# Nanobody mutations against a ribonuclease P protein

An arginine on a helix of the target, the ribonuclease P protein component from Terriglobales, forms salt bridges with two aspartates of the starting nanobody. All structures and binding effects described here are inferred by computation, and none has been measured.

Target: MSAVPRDQHTFHGYSKEFRLRKHADYDRVYKQGRRQFSQNMTFFVLNRDISGAEPRSVRIGITVGRALGGAVDRNRIKRRMREAVRSGIGLLDPENLPLDIVINPKKPVMKQPFEKLCSEVARGFIQIATQAHAR

Starting nanobody: QVQLQESGGGLVQPGGSLRLSCAASGRIFNILAASWFRQAPGKEREFVAVAAFDDGDAFYADSVQGRFTVSRDDAKNTVYLQMNSLKPEDTAVYYCAILAIDPYGRTSTYWGQGTQVTVSS

Structure prediction before any mutation:
């Protein structure tokens, strides 16, 4: 992002630059990150050691476990979670927060109103940012 | 589409107070959360404060803790940053970011254009 915020547009949301894509990076977050529990999802959070050319931006991944249902159900969960992340990621100032985050939704996520999922993701992000900035 | 307008910035003496406002110019239904950031010339944008309004939780950067307060007026769809005991180090452009329901029923985050705060004798 530039030093100046976007004009009058909605923040870009959950574009490619903010996605955690590599299996090795997911594994690192699971092994080395801290866990942050909420009602319908778990956040795994790892501070990224930015040395050299490492990006300063947040990277967020979503893992929908097979226990949550068949392919149709898991795809629906993943779409809802991606949209919830898109809605709230701007609260983080995502170009200036070098964290890797993996979000694991739990089974009840399918039954929740979408607005409640958005609020829960936003609250999770606020808690993550609070801990990142308290140092 | 929804547009945010920060206001309330200006020139103030050290020890003074300002209240920044961040109001949507379009129709929104609910403000769910808000963040404030600031950027001084030649520096990176830094976190100031964040609040989640459904449970009333808020968190502040150490540099502003006890001096700044985030609040919301639901009737006016406006978020505020009350800034007390201002210091020259608080000089910056201040930006708000608001998580809200937009006119199409989607939940989105919007950023304002920024308002200048200058703390100087």
């Amino acid at each position: 992002m530039s030093a100046v915020p976007r004009d009058q547009h909605t923040f870009h949301g959950y574009s490619k630059e903010f996605r955690l894509r590599k299996h090795a990076d997911y594994d690192r977050v699971y092994k080395q990150g801290r866990r942050q529990f909420s009602q319908n999802m778990t956040f795994f959070v790892l501070n990224r050691d930015i040395s050299g050319a490492e990006p300063r931006s947040v990277r967020i991944g979503i893992t929908v476990g097979r226990a949550l249902g068949g392919a149709v159900d898991r795809n629906r969960i993943k779409r809802r979670m991606r949209e919830a992340v898109r809605s709230g990621i701007g609260l983080l100032d995502p170009e200036n927060l070098p964290l890797d985050i993996v979000i694991n939704p739990k089974k009840p996520v399918m039954k929740q109103p979408f607005e409640k999922l958005c609020s829960e993701v936003a609250r999770g992000f606020i808690q993550i940012a609070t801990q990142a900035h308290a140092r | 589409q929804v547009q945010l307008q920060e206001s309330g910035g200006g020139l103030v003496q050290p020890g003074g107070s300002l209240r920044l406002s961040c109001a949507a110019s379009g129709r929104i239904f609910n403000i769910l959360a808000a963040s404030w950031f600031r950027q001084a010339p030649g520096k990176e944008r830094e976190f100031v404060a964040v609040a989640a309004f459904d449970d009333g939780d808020a968190f502040y950067a150490d540099s502003v803790q006890g001096r700044f307060t985030v609040s919301r007026d639901d009737a006016k769809n406006t978020v505020y940053l009350q800034m007390n005991s201002l210091k020259p180090e608080d000089t910056a452009v201040y930006y708000c970011a608001i998580l809200a329901i937009d006119p199409y029923g989607r939940t989105s985050t919007y950023w304002g254009q920024g308002t200048q705060v200058t703390v100087s004798s």

Numbering is sequential along each chain. Mutations are always in the nanobody, and their contact partners are in the target. Each variant is built on and compared with the working design, the best so far.

## 1. A52D and T109V

A52 in CDR2 grazes target R123 and I126. T109 in CDR3 hydrogen-bonds to the backbone of S87 and rests on G90. The predicted effect is negative. The nanobody docks differently, with V109 on L91 and D52 forming no salt bridge, which obscures each mutation's role.

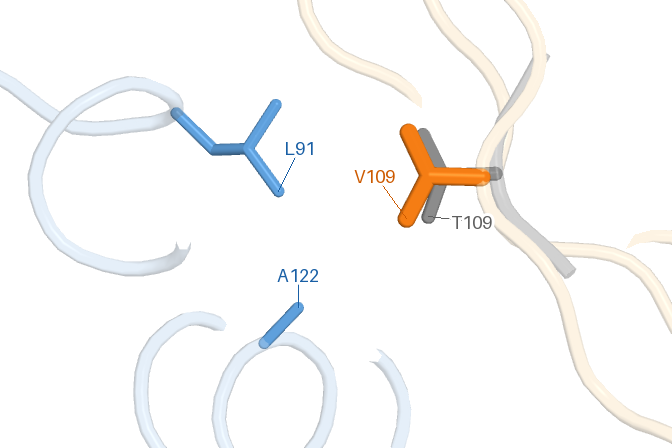
T109V near target L91 and A122, with the old binder overlaid on the new pose (old side chain gray, new orange, target blue). The close-ups each come from a single predicted structure, whose polar contacts are dashed; the text follows the consensus of the predictions, so the two can differ.

## 2. A33G, S35T and Y110R

In CDR1, A33 packs against target L91 and S35 hydrogen-bonds to its backbone, while Y110 in CDR3 brushes T10. The calculation disfavors this variant. T35 keeps the bond, but G33 scarcely reaches L91 and R110 only grazes H9. Thinner packing may contribute, as may the lost backbone pairing of nanobody T109 with S87.

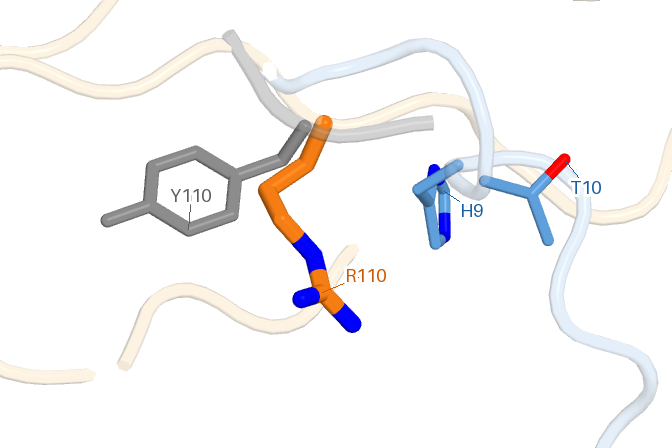
Y110R beside target H9 and T10.

## 3. N30R and T109V

N30 in CDR1 has no steady partner, and T109 bonds to target S87. The pair is predicted to weaken binding. R30 finds no partner either, and V109 lies on G90 and L91 without the S87 bonds, whose loss may go uncompensated in this pose.

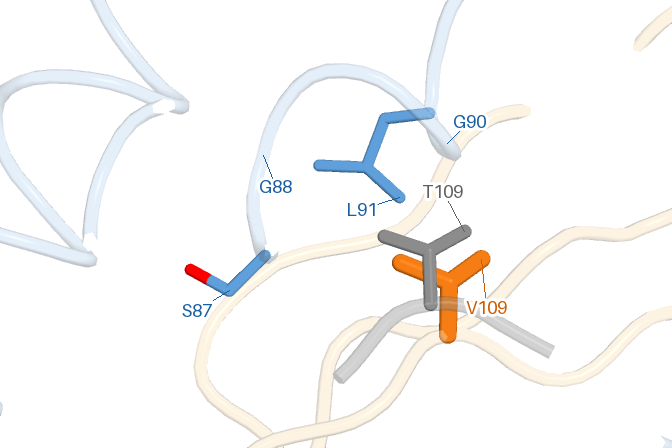
T109V among target S87, G88, G90 and L91.

## 4. S35G, F59L, T107F and T109G

S35 and T109 bond to the target backbone, F59 in CDR2 covers T130 and A134, and T107 in CDR3 bonds to R86 and contacts S87 and C118. The predicted effect is negative. The pose shifts and F107 reaches F114 and E115, but the three smaller residues barely meet the target. Lost hydrogen bonds and packing probably outweigh the gain.

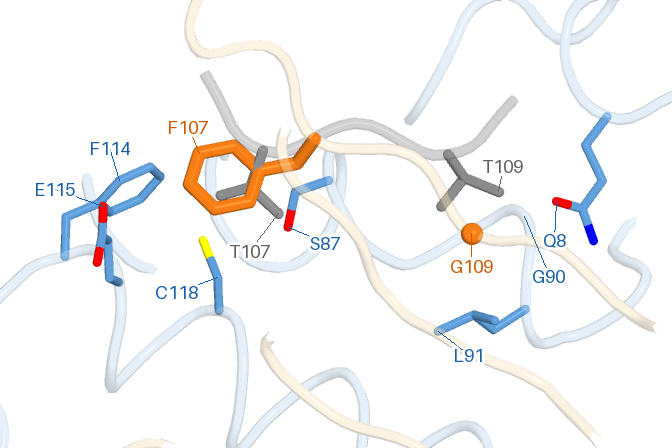
T107F and T109G with target Q8, S87, G90, L91, F114, E115 and C118.

## 5. L99V and S108W

In CDR3, L99 packs against target S87 and L91, while S108 skims R86 and S87. This variant is strongly disfavored by the calculation. V99 keeps both partners and W108 reaches V4, but nanobody T109 loses its backbone pairing with S87. Two β-branched or bulky replacements may distort the loop, though the contacts hardly explain so large a drop.

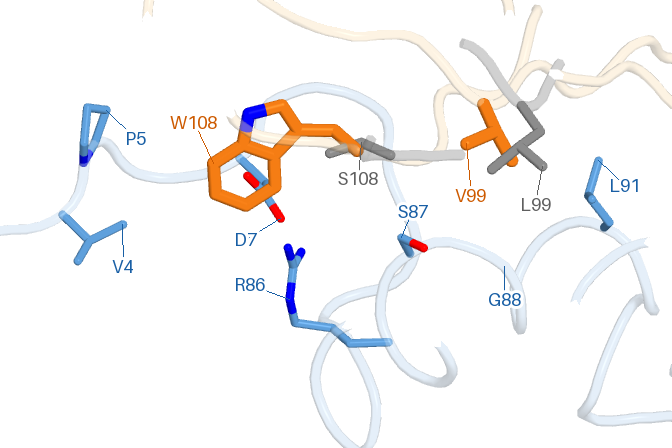
L99V and S108W near target V4, R86, S87 and L91.

## 6. G56E, D57P and T109V

G56 and D57 in CDR2 have no steady contacts, and T109 bonds to target S87. Together the mutations are predicted to strengthen binding, and this becomes the working design. In a shifted pose, E56 packs against R123, the P57 backbone bonds to R123, and V109 lies on G88 and L91. Since T109V also appears in two disfavored variants, the CDR2 changes likely matter, with proline perhaps stiffening the loop.

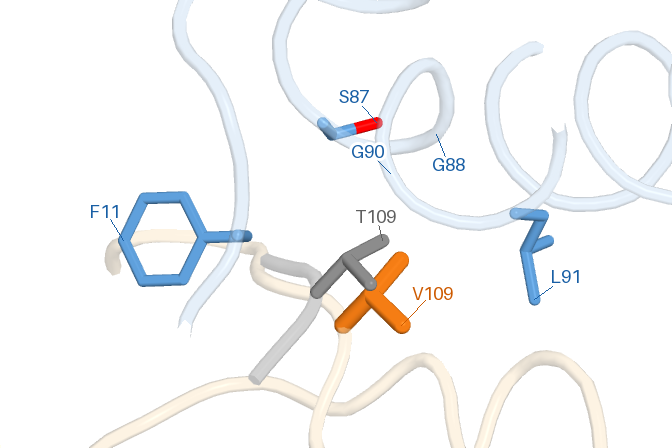
T109V among target F11, S87, G88, G90 and L91.

## 7. R106Y and S108G

R106 in CDR3 sits near target R86, a like charge, and S108 skims R86 and S87. The predicted effect is neutral, so the working design stays. Y106 removes the repulsion but finds no steady partner, and nanobody T107 loses C118, so the changes may cancel.

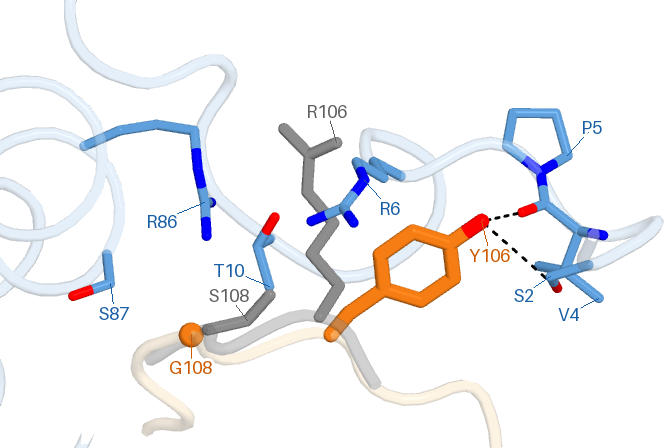
R106Y and S108G near target R86, S87 and the N-terminal segment.

## 8. R106Y and T107W

R106 again faces target R86, while T107 bonds to R86 and contacts S87 and C118. The calculation disfavors the pair. W107 reaches F114 and E115, but the pose shifts and backbone bonds to R86, S119 and R123 disappear. Because R106Y was tolerated in variant 7, tryptophan's bulk is the likelier cause.

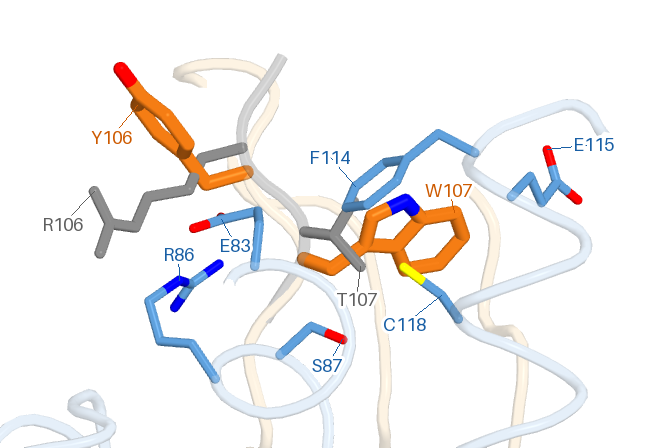
T107W and R106Y with target E83, R86, S87, F114, E115 and C118.

## 9. D55S and V109A

D55 in CDR2 now forms a salt bridge with target K116, and V109 covers G88 and L91. Binding is predicted to weaken sharply. S55 has no steady contact, A109 retains only L91, and the pose moves. Losing a charge pair and nonpolar packing together plausibly loosens both loops.

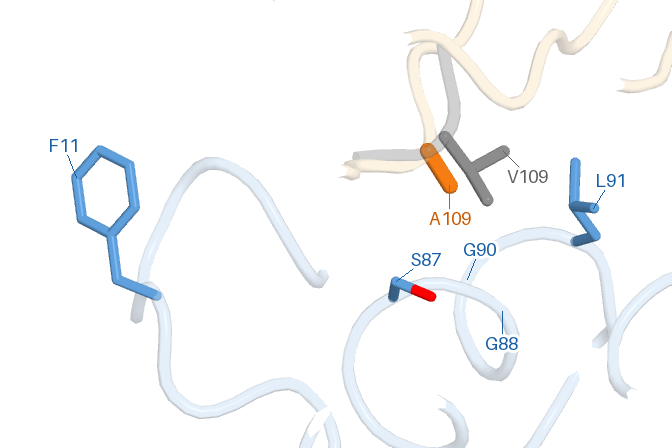
V109A among target F11, S87, G88, G90 and L91.

## 10. L99N and S108M

L99 packs between target S87 and C118, and S108 touches the target only lightly. The predicted effect is strongly negative. N99 bonds to the S87 backbone and meets L91 but leaves C118, M108 finds no partner, and nanobody T107 loses its R86 bond. A polar amide may fill leucine's space poorly.

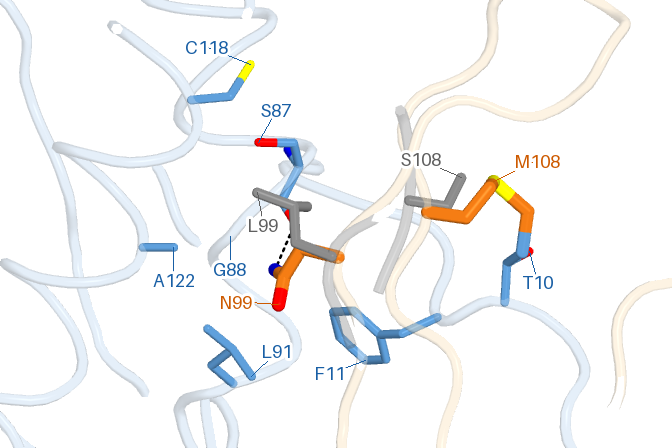
L99N and S108M near target S87, L91 and C118.

## 11. I28V, A33L, I101L and R106Y

I28 in CDR1 has no steady contact, A33 grazes target A122, I101 in CDR3 grazes E115, and R106 faces R86. The calculation favors this set, and all four carry forward. L33 packs against A122, R123 and I126, while Y106 rests on R86 and hydrogen-bonds to it. V28 and L101 change little. Fuller packing and relieved repulsion are plausible reasons, though neither is isolated.

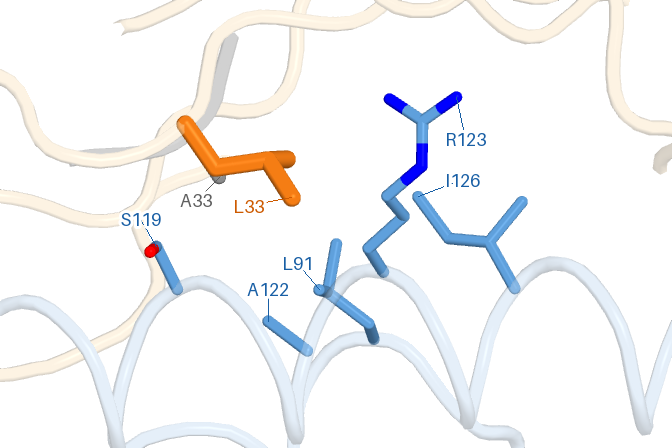
A33L with target L91, S119, A122, R123 and I126.

## 12. D55N and L99R

D55 pairs with target K116, and L99 contacts S87 and C118. These mutations are predicted to weaken binding greatly. N55 loses the salt bridge and R99 keeps only C118, while nanobody contacts with I126 and R86 are lost elsewhere. Placing a charge in a tightly packed spot is probably costly.

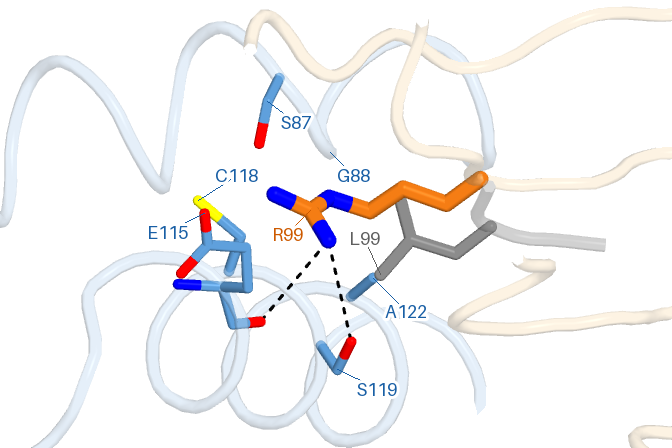
L99R among target S87, G88, E115, C118, S119 and A122.

## 13. L33V and S108P

L33 covers target A122, R123 and I126, and S108 brushes S87. The calculation strongly disfavors the variant. No reliable pose emerges, so contacts offer no explanation. Valine may be too short, or proline may bend CDR3 unfavorably.

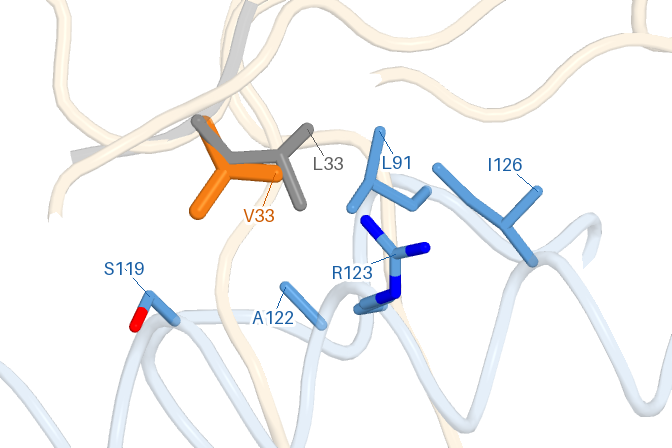
L33V overlaid on the earlier design's pose, with target L91, S119, A122, R123 and I126.

## 14. L32F, V50W and P57D

L32 in CDR1 packs on target E115. In CDR2, V50 grazes R123 and the P57 backbone bonds to it. The predicted effect is negative. F32 keeps E115 and W50 gains R123 and I126, but D57 loses the bond and nanobody L33 leaves A122 and I126. Tryptophan may be displacing a well-fitted neighbor.

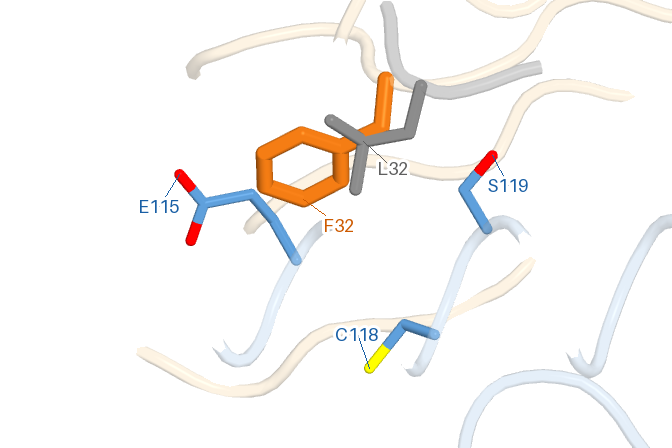
L32F beside target E115, C118 and S119.

## 15. N30R and T107I

N30 has no steady partner, while T107 bonds through its backbone to target R86 and contacts S87 and C118. The pair is predicted to strengthen binding and enters the working design. R30 forms a salt bridge with E115, which it lacked in variant 3, before the pose shifted. I107 adds F114 and E115 while keeping the R86 bond, unlike phenylalanine or tryptophan, which suggests a better size match.

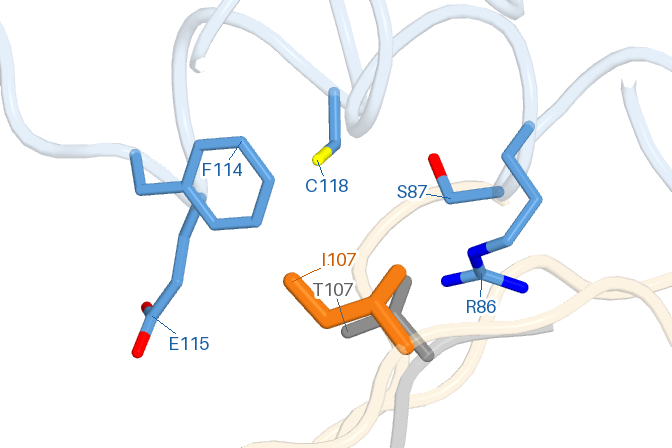
T107I with target R86, S87, F114, E115 and C118.

## 16. R30K and D55G

R30 and D55 form salt bridges with target E115 and K116, respectively. Predicted binding is essentially unchanged, and the working design stays. K30 preserves its bridge, while G55 has no steady contact. The K116 bridge thus looks dispensable here, pointing toward V109A and L99R as the likelier problems in variants 9 and 12.

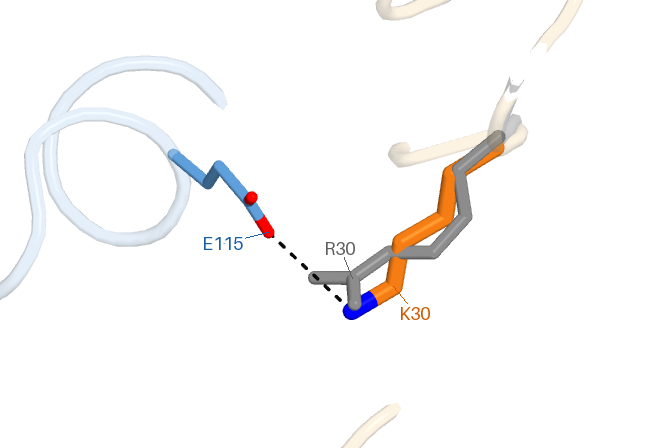
R30K beside target E115.

## 17. L32T, F59Y, L101I and S108K

L32 and L101 pack on target E115, F59 lies on Q127, and S108 skims R86 and S87. This variant is disfavored by the calculation. T32 and Y59 keep their partners, but I101 and K108 barely touch the target, and nanobody L33 loses I126. Looser packing may be responsible.

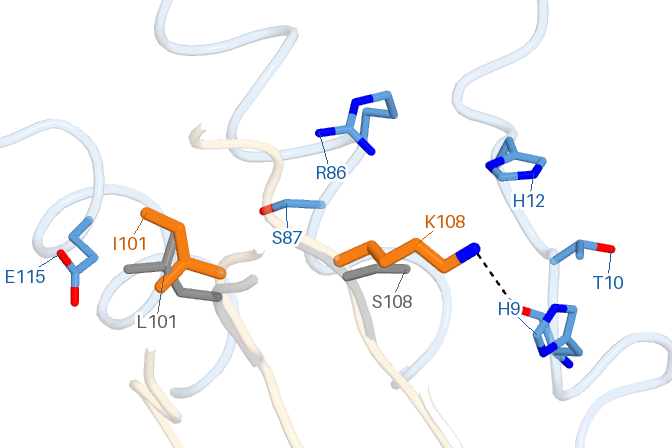
S108K and L101I near target R86, S87 and E115.

## What the predictions favor

Variant 15 is the best overall, with a confidently modelled interface and much stronger predicted binding than the start. It carries I28V, N30R, A33L, G56E, D57P, I101L, R106Y, T107I and T109V.

Final nanobody: QVQLQESGGGLVQPGGSLRLSCAASGRVFRILLASWFRQAPGKEREFVAVAAFDDEPAFYADSVQGRFTVSRDDAKNTVYLQMNSLKPEDTAVYYCAILALDPYGYISVYWGQGTQVTVSS

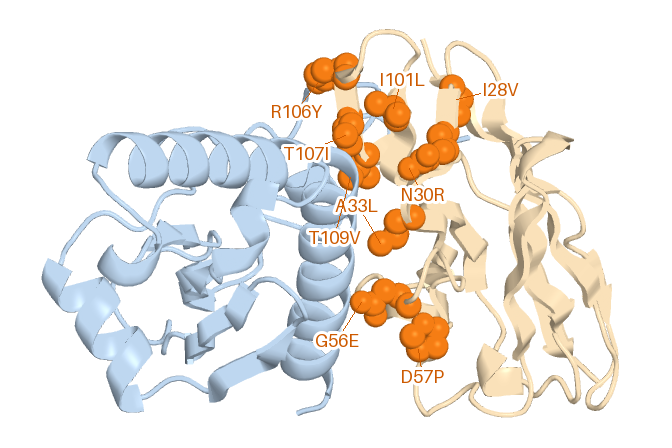
The final complex, with the target pale blue, the nanobody pale orange and the mutated side chains as orange spheres.

The predictions favor medium-sized aliphatic side chains against the target's helices: L33 on A122, R123 and I126, L99 on S87 and C118, I107 reaching F114, and V109 on G88, G90 and L91. Framework F37 and F47 also cover I126.

Around this core, they favor a positive charge at nanobody position 30 for target E115, E56 and P57 for R123, and Y106 for R86. The backbone bonds from 107 to R86 and from 109 to S87 appear worth preserving, while D55 seems optional.

Disfavored variants include those with large aromatics at 50 or 107, smaller residues at 33 or 109, any tested replacement of L99, or bulk or proline at 108. Every mutation was tested alongside others, so these preferences are inferences that may depend on the pose.